# A nanobody on the strand-and-helix face of a DUF4258 domain

The target is a DUF4258 domain-containing protein from Mclasvirinae, and the binder is a nanobody. The surface it covers is mixed. Neighboring strands offer basic and aromatic side chains, a helix adds a greasy and polar edge, and the surrounding loops supply both acidic and hydrophobic patches.

Every structure here, and every change in binding, is a computed prediction and not a measurement; whether any of these designs really binds is unknown.

Target sequence: MLYRITHHKHLHGDEYAIDGRTVHENLSERAAIRQLQQIAISYTAGGWTTRIDGYVLTASIKGGAIKTLYRVYAQD

Starting nanobody: QVQLQESGGGLVQAGGSLRLSCAASGSISSDSDVTWYRQAPGKQREWVATMLDSGRIKYASSVEGRFTLSRDNAKNTVYLQMNSLKPEDTAVYYCNLEYGVRAYWGQGTQVTVSS

Predicted starting complex, target first:
Amino acid sequence: MLYRITHHKHLHGDEYAIDGRTVHENLSERAAIRQLQQIAISYTAGGWTTRIDGYVLTASIKGGAIKTLYRVYAQD
Amino acid sequence: QVQLQESGGGLVQAGGSLRLSCAASGSISSDSDVTWYRQAPGKQREWVATMLDSGRIKYASSVEGRFTLSRDNAKNTVYLQMNSLKPEDTAVYYCNLEYGVRAYWGQGTQVTVSS
């Protein structure tokens, strides 16, 4: 089973997802989760607040209305 | 490595216009999201507008209809056209670029709107 990571944005209080783009693909599940953790470290170093919940990383700026998400998806 | 530089800020009377620029080093045009934030003294940073790599654009309700994002890919530059400026638009404006799996900030440019 191969996995991809996609990047999305959500406007806080908005019920629809903004279009995503693939930023990694053809990963094992373990490699995809490790990559999600590395992305979180990079965003945290840049002053973002980050949270990983399963296959989803959420990053936000305090006081901002928009969130950045990275999601792990199975490619099948 | 990407570096960002904002420019175009300044002092303007209410009702006036300014165009802010966010210039990026390197060739990053089509695979990036660009977001403008602003922060007034003593206030939290506020989202202003976002342009996705798809070309979709979203604005905060406080600026919609007055502010317009555009991109010049040949110059690796995103513009924020600010019309009908109000004193409450006074802030330091920051661009943020999300490219690949990283996010980059500019240094900010001051916008001051006098009444």

Numbering runs sequentially along each chain, so nanobody positions may differ from standard antibody schemes.

In the starting model, binder D33 in CDR1 pairs with target R21, while R56 and K58 in CDR2 pair with target D19 and D14. In CDR3, E98 meets K9, H7, Y43 and T68, V101 sits against V23 and I39, and A103 lies on Y43 and W48. Framework residue W105 covers W48 and I61. This design is the first reference, and each variant is built on the reference of the moment.

## D33S

The first variant carries the substitution D33S in CDR1, and it is predicted to bind more weakly than the reference. D33 packs against target K9 and forms a salt bridge with R21. S33 keeps only a slight contact with K9, and binder K58 also loses its salt bridge with D14. The likely reason is charge: serine is polar but cannot offer a negative partner to this basic patch. The reference stays as it was.

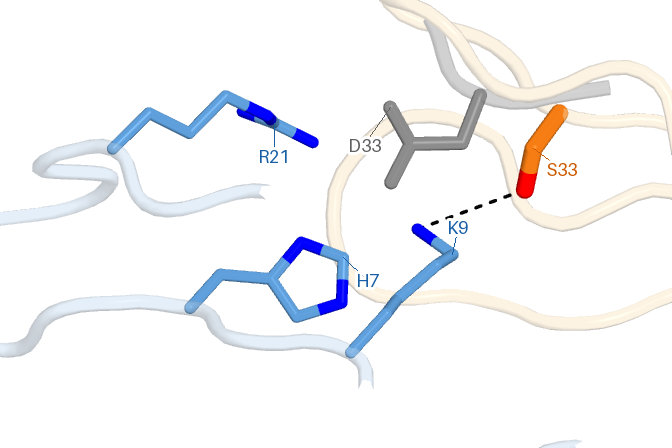
Close-up of D33S, with the old side chain in gray, the new one in orange and target residues H7, K9 and R21 in blue. Each close-up shows one of several predicted models, with close polar atoms joined by dashes; the text follows the consensus of the predictions, so the two can differ.

## S54Y with Y99F

This variant pairs S54Y in CDR2 with Y99F in CDR3. It ranks far worse than the reference. Before the change, S54 only grazes target D19 and Y99 only grazes R21. The variant has no reliably modelled interface, so the contacts cannot explain the drop or say which substitution matters more. Neither is carried forward.

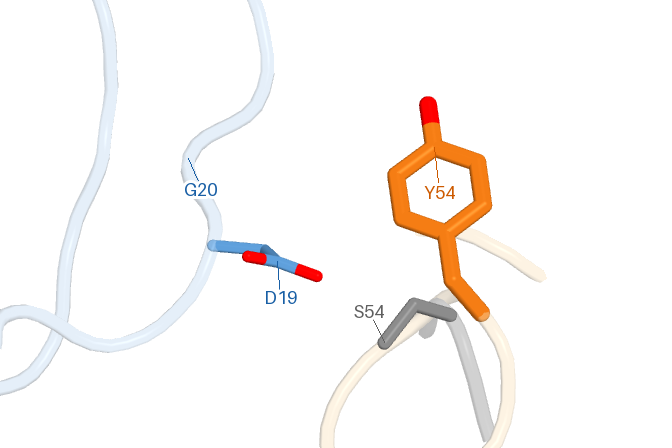
Close-up of S54Y laid onto the earlier design's pose, with target residues D19 and G20.

## D33E

Here D33 becomes glutamate, which keeps the negative charge on a longer side chain. Predicted affinity falls sharply. The aspartate's contacts with target K9 and R21 have no dependable counterpart, because the model does not settle on a trustworthy placement. Set beside D33S, this suggests that charge alone is not enough and that the acid's size matters too, though without a firm pose that remains an inference. D33 stays.

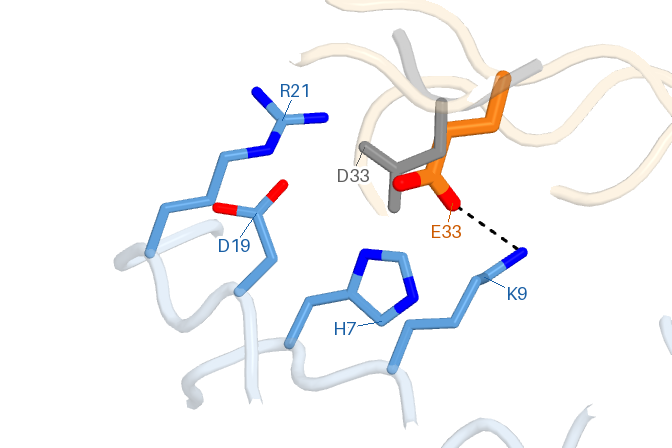
Close-up of D33E, with target residues H7, K9, D19 and R21.

## E98A

The substitution E98A, in CDR3, is predicted to impair binding. E98 is the busiest residue in the reference: it forms a salt bridge with target K9, hydrogen bonds to H7, Y43 and T68, and a backbone hydrogen bond to R21. A98 keeps only packing on W48. The whole pose shifts, and D33 trades its salt bridge with R21 for one with K9. A small, uncharged side chain probably cannot satisfy this basic and polar pocket. The reference keeps E98.

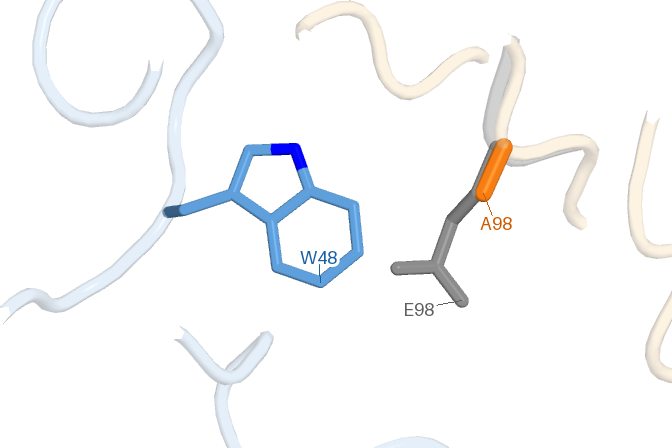
Close-up of E98A, with the old binder laid onto the new pose and target residue W48 shown.

## V101W

This variant replaces V101, in CDR3, with tryptophan, and it ranks worse. V101 packs on target V23 and I39, a small hydrophobic site between strand and helix. W101 still touches I39 but gives up V23 for the polar S42. The aromatic ring may simply be too bulky to keep both hydrophobic partners. The reference is unchanged.

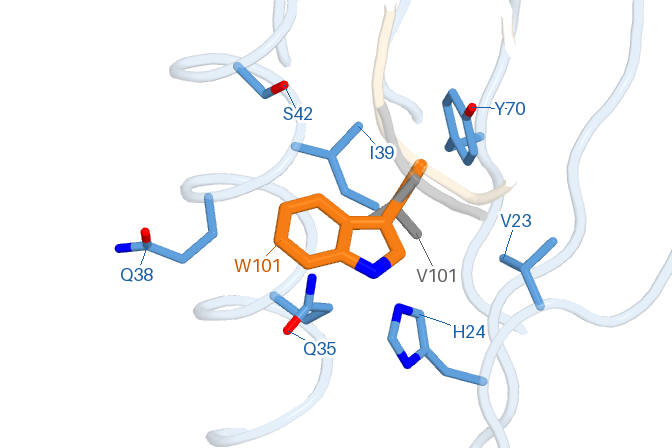
Close-up of V101W, with target residues V23, H24, Q35, Q38, I39, S42 and Y70.

## V101M

The same position now receives methionine. V101M is predicted to improve binding, and it becomes part of the new reference. M101 keeps valine's contacts with target V23 and I39 and adds H24, Q35 and Y70. The gain comes even though K58 loses its salt bridge with D14. A longer, flexible hydrophobic side chain plausibly fills more of this site than valine does.

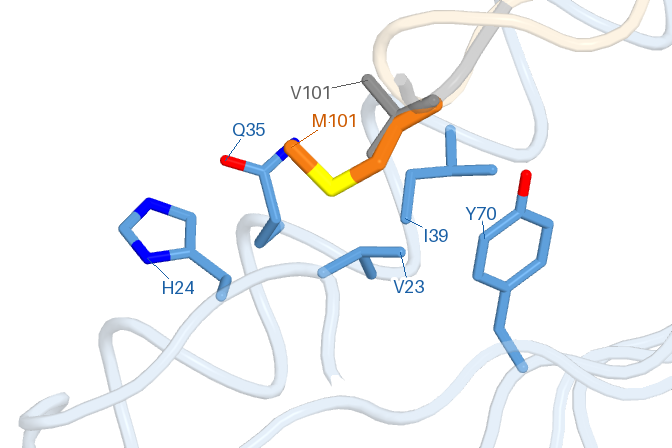
Close-up of V101M, with target residues V23, H24, Q35, I39 and Y70.

## M101T

From the new reference, M101T shortens that side chain and makes it more polar. The variant is predicted to bind more weakly. T101 holds on to target V23 and I39 but loses H24, Q35 and Y70. In CDR2, D53 no longer packs on R21 and R56 loses its salt bridge with D19. Reduced hydrophobic reach is the simplest explanation, so M101 remains.

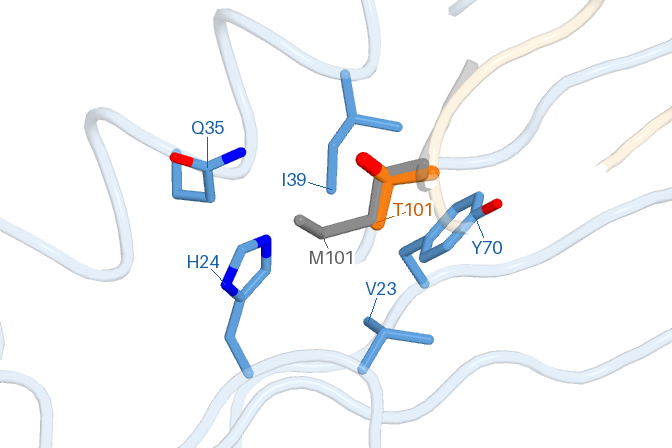
Close-up of M101T, with target residues V23, H24, Q35, I39 and Y70.

## N96G

N96G removes a side chain near the start of CDR3, and the variant ranks worse than the reference. N96 itself makes only a marginal contact with target W48, and G96 makes none that lasts. The larger losses lie nearby: E98 gives up its packing on W48 and its hydrogen bond to T68, and S54 loses its hydrogen bond to D19. New hydrogen bonds from R45 and W105 to the target's backbone do not make up for this in the prediction. N96 is kept.

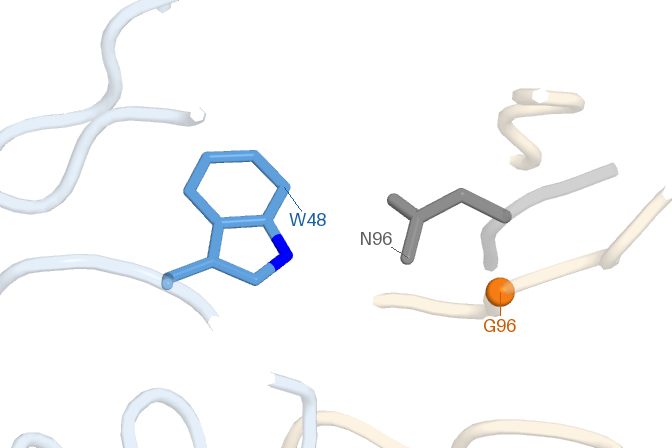
Close-up of N96G, with target residue W48.

## N96A

Alanine at the same position also diminishes predicted binding. A96 grazes target W48 much as N96 does, so the direct contact explains little. Elsewhere, W47 loses L11, T50 loses K9, and R56 loses its salt bridge with D19, while R45, G100 and A103 gain hydrogen bonds. Both smaller, nonpolar replacements fall short, which hints that the polar asparagine helps indirectly. The reference again stands.

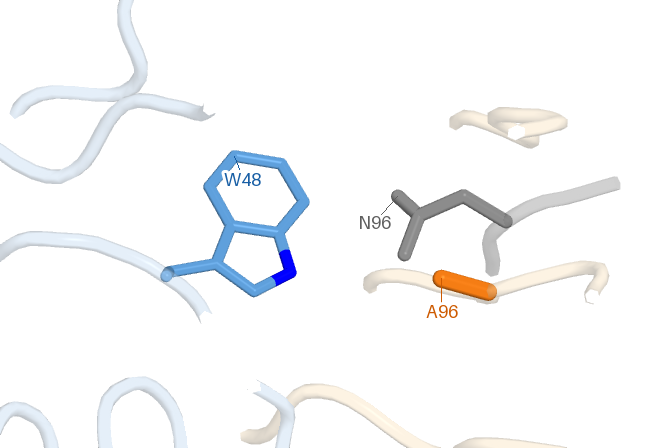
Close-up of N96A, with target residue W48.

## E98V

E98V puts a branched hydrophobic side chain where the glutamate sits. Predicted affinity falls. The salt bridge with target K9 and the hydrogen bonds to Y43 and T68 vanish, leaving V98 with only W48. The pose shifts, and D33 loses its salt bridge with R21. As with alanine, the lost charge and polarity offer a consistent explanation. E98 stays in place.

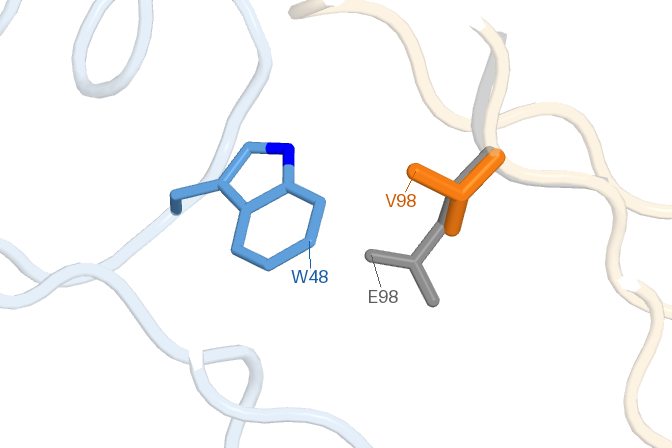
Close-up of E98V, with the old binder laid onto the new pose and target residue W48 shown.

## R56F with R102Y

This variant combines R56F in CDR2 with R102Y in CDR3, and it is predicted to impair binding. R56 forms a salt bridge with target D19, whereas F56 packs on L11 instead. R102 only brushes S42 and Y43, while Y102 packs on S42. D33 also loses its salt bridge with R21. Losing positive charge near D19 may contribute, but the pair cannot be separated here. Both arginines are retained.

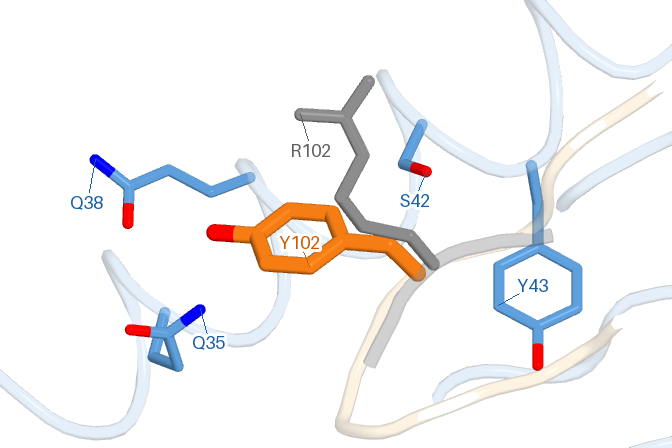
Close-up of R102Y, with target residues Q35, Q38, S42 and Y43.

## A103S

A103S adds a single hydroxyl group late in CDR3. The variant ranks far better and becomes the new reference, now carrying V101M and A103S. A103 packs only on target Y43 in the previous reference; S103 packs on Y43 and W48 and hydrogen-bonds to W48. D31 and G100 gain backbone hydrogen bonds to R21 and Y70, although D33 and T50 lose their packing on K9. A small polar side chain seems well suited to this aromatic corner.

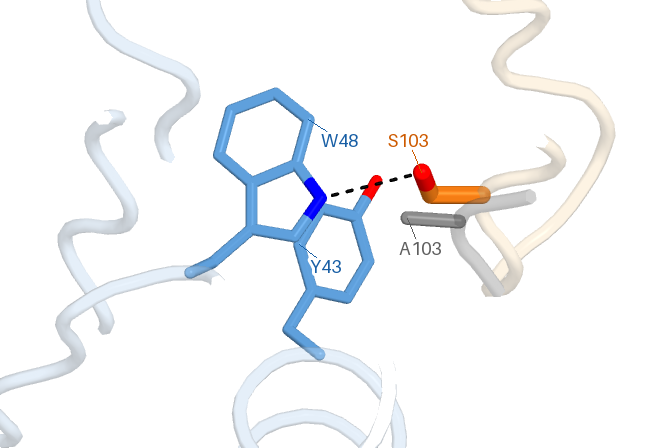
Close-up of A103S, with target residues Y43 and W48.

## E98L with M101T

Two CDR3 substitutions, E98L and M101T, now come together. Predicted affinity drops by a large margin. L98 packs on target W48 but makes none of the glutamate's polar contacts. T101 leaves the V23 and I39 site for S42 and Y43, with a backbone hydrogen bond to W48. The pose shifts as well. Losing charge at one position and hydrophobic reach at the other could both contribute, in unknown shares. The reference does not change.

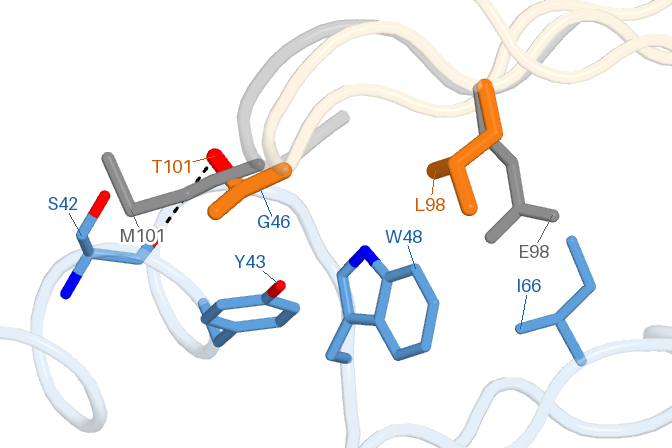
Close-up of E98L and M101T, with the old binder laid onto the new pose and target residues S42, Y43, G46, W48 and I66.

## L52G with G100R

This variant joins L52G in CDR2 to G100R in CDR3. It is predicted to bind more tightly, and both substitutions enter the reference. On direct contacts alone this is surprising: L52 packs on target K9 and I18 while G52 scarcely meets I18, and R100 replaces a backbone hydrogen bond to Y70 with light touches on V23 and Y70. In compensation, T50 packs on I18, K58 packs on A17, and R56 hydrogen-bonds to the backbone of A17. Removing the bulky leucine may let these neighbors approach, but the separate effects remain unknown.

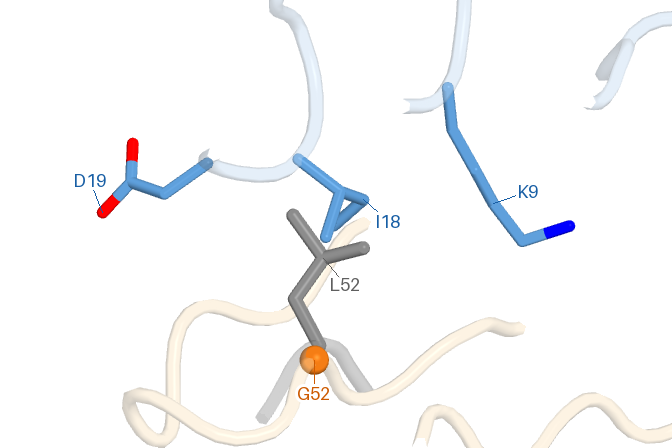
Close-up of L52G, with target residues K9, I18 and D19.

## E98L with M101T, on the newer reference

The same CDR3 pair is placed on the updated reference, and again the variant ranks far worse. E98 and M101 hold their full sets of contacts beforehand, including target K9 and T68 for the first and V23 and I39 for the second. Afterwards no interface is modelled with confidence, so there are no new contacts to interpret. Both original residues stay.

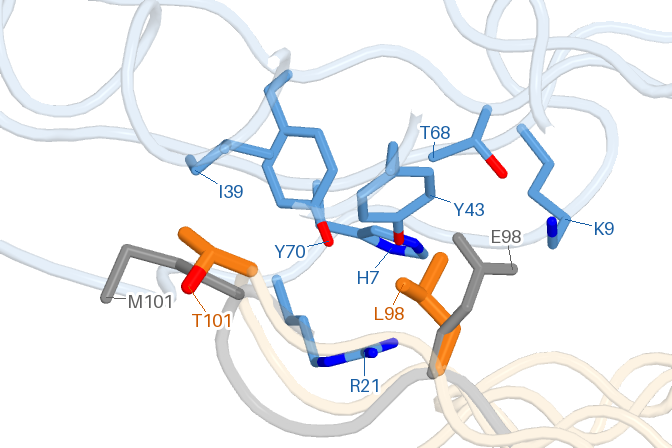
Close-up of E98L and M101T laid onto the earlier design's pose, with target residues H7, K9, R21, I39, Y43, T68 and Y70.

## R56P

R56P tests CDR2 alone, and it is predicted to diminish binding. R56 forms a salt bridge with target D19 and a hydrogen bond to the backbone of A17; P56 makes only faint contact with A17 and I18. S54 also loses its hydrogen bond to D19, while D33 gains one to H7. Proline has no positive charge to offer the acidic D19, which probably accounts for part of the loss. The reference keeps R56.

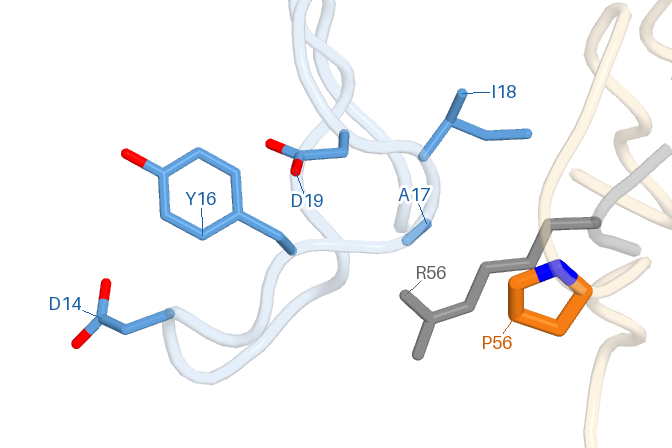
Close-up of R56P, with target residues D14, Y16, A17, I18 and D19.

## The design that leads overall

The best design carries V101M, A103S, L52G and G100R, and it ranks far better than the starting nanobody.

Final nanobody: QVQLQESGGGLVQAGGSLRLSCAASGSISSDSDVTWYRQAPGKQREWVATMGDSGRIKYASSVEGRFTLSRDNAKNTVYLQMNSLKPEDTAVYYCNLEYRMRSYWGQGTQVTVSS

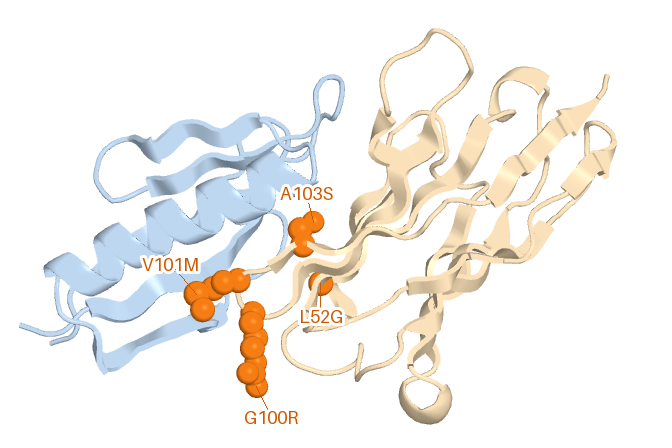
The whole final complex, with the target in pale blue, the binder in pale orange and the side chains that differ from the start as orange spheres.

## What this target wants from a binder

The predictions favor acids facing the basic strands. At position 33 they prefer aspartate to both serine and the longer glutamate. At 98, glutamate serves K9, H7, Y43 and T68 together; alanine and valine each fall short, and leucine was tried only alongside M101T.

Position 101 calls for a long, flexible hydrophobic side chain against V23, I39 and Y70. Methionine outranks valine, while threonine gives up reach and tryptophan loses V23. At 103, serine suits Y43 and W48 better than alanine.

Near D19, a positive charge at 56 looks worth keeping: proline alone ranks worse, and phenylalanine does so in company with R102Y. Asparagine at 96 also merits keeping, though its own contact is slight.

Some lessons stay open. L52G and G100R help as a pair, and S54Y and Y99F hurt as a pair, so no single member earns the credit or blame. W105, which covers W48 and I61 in the final model, was never varied, so its importance is only suggested by its contacts.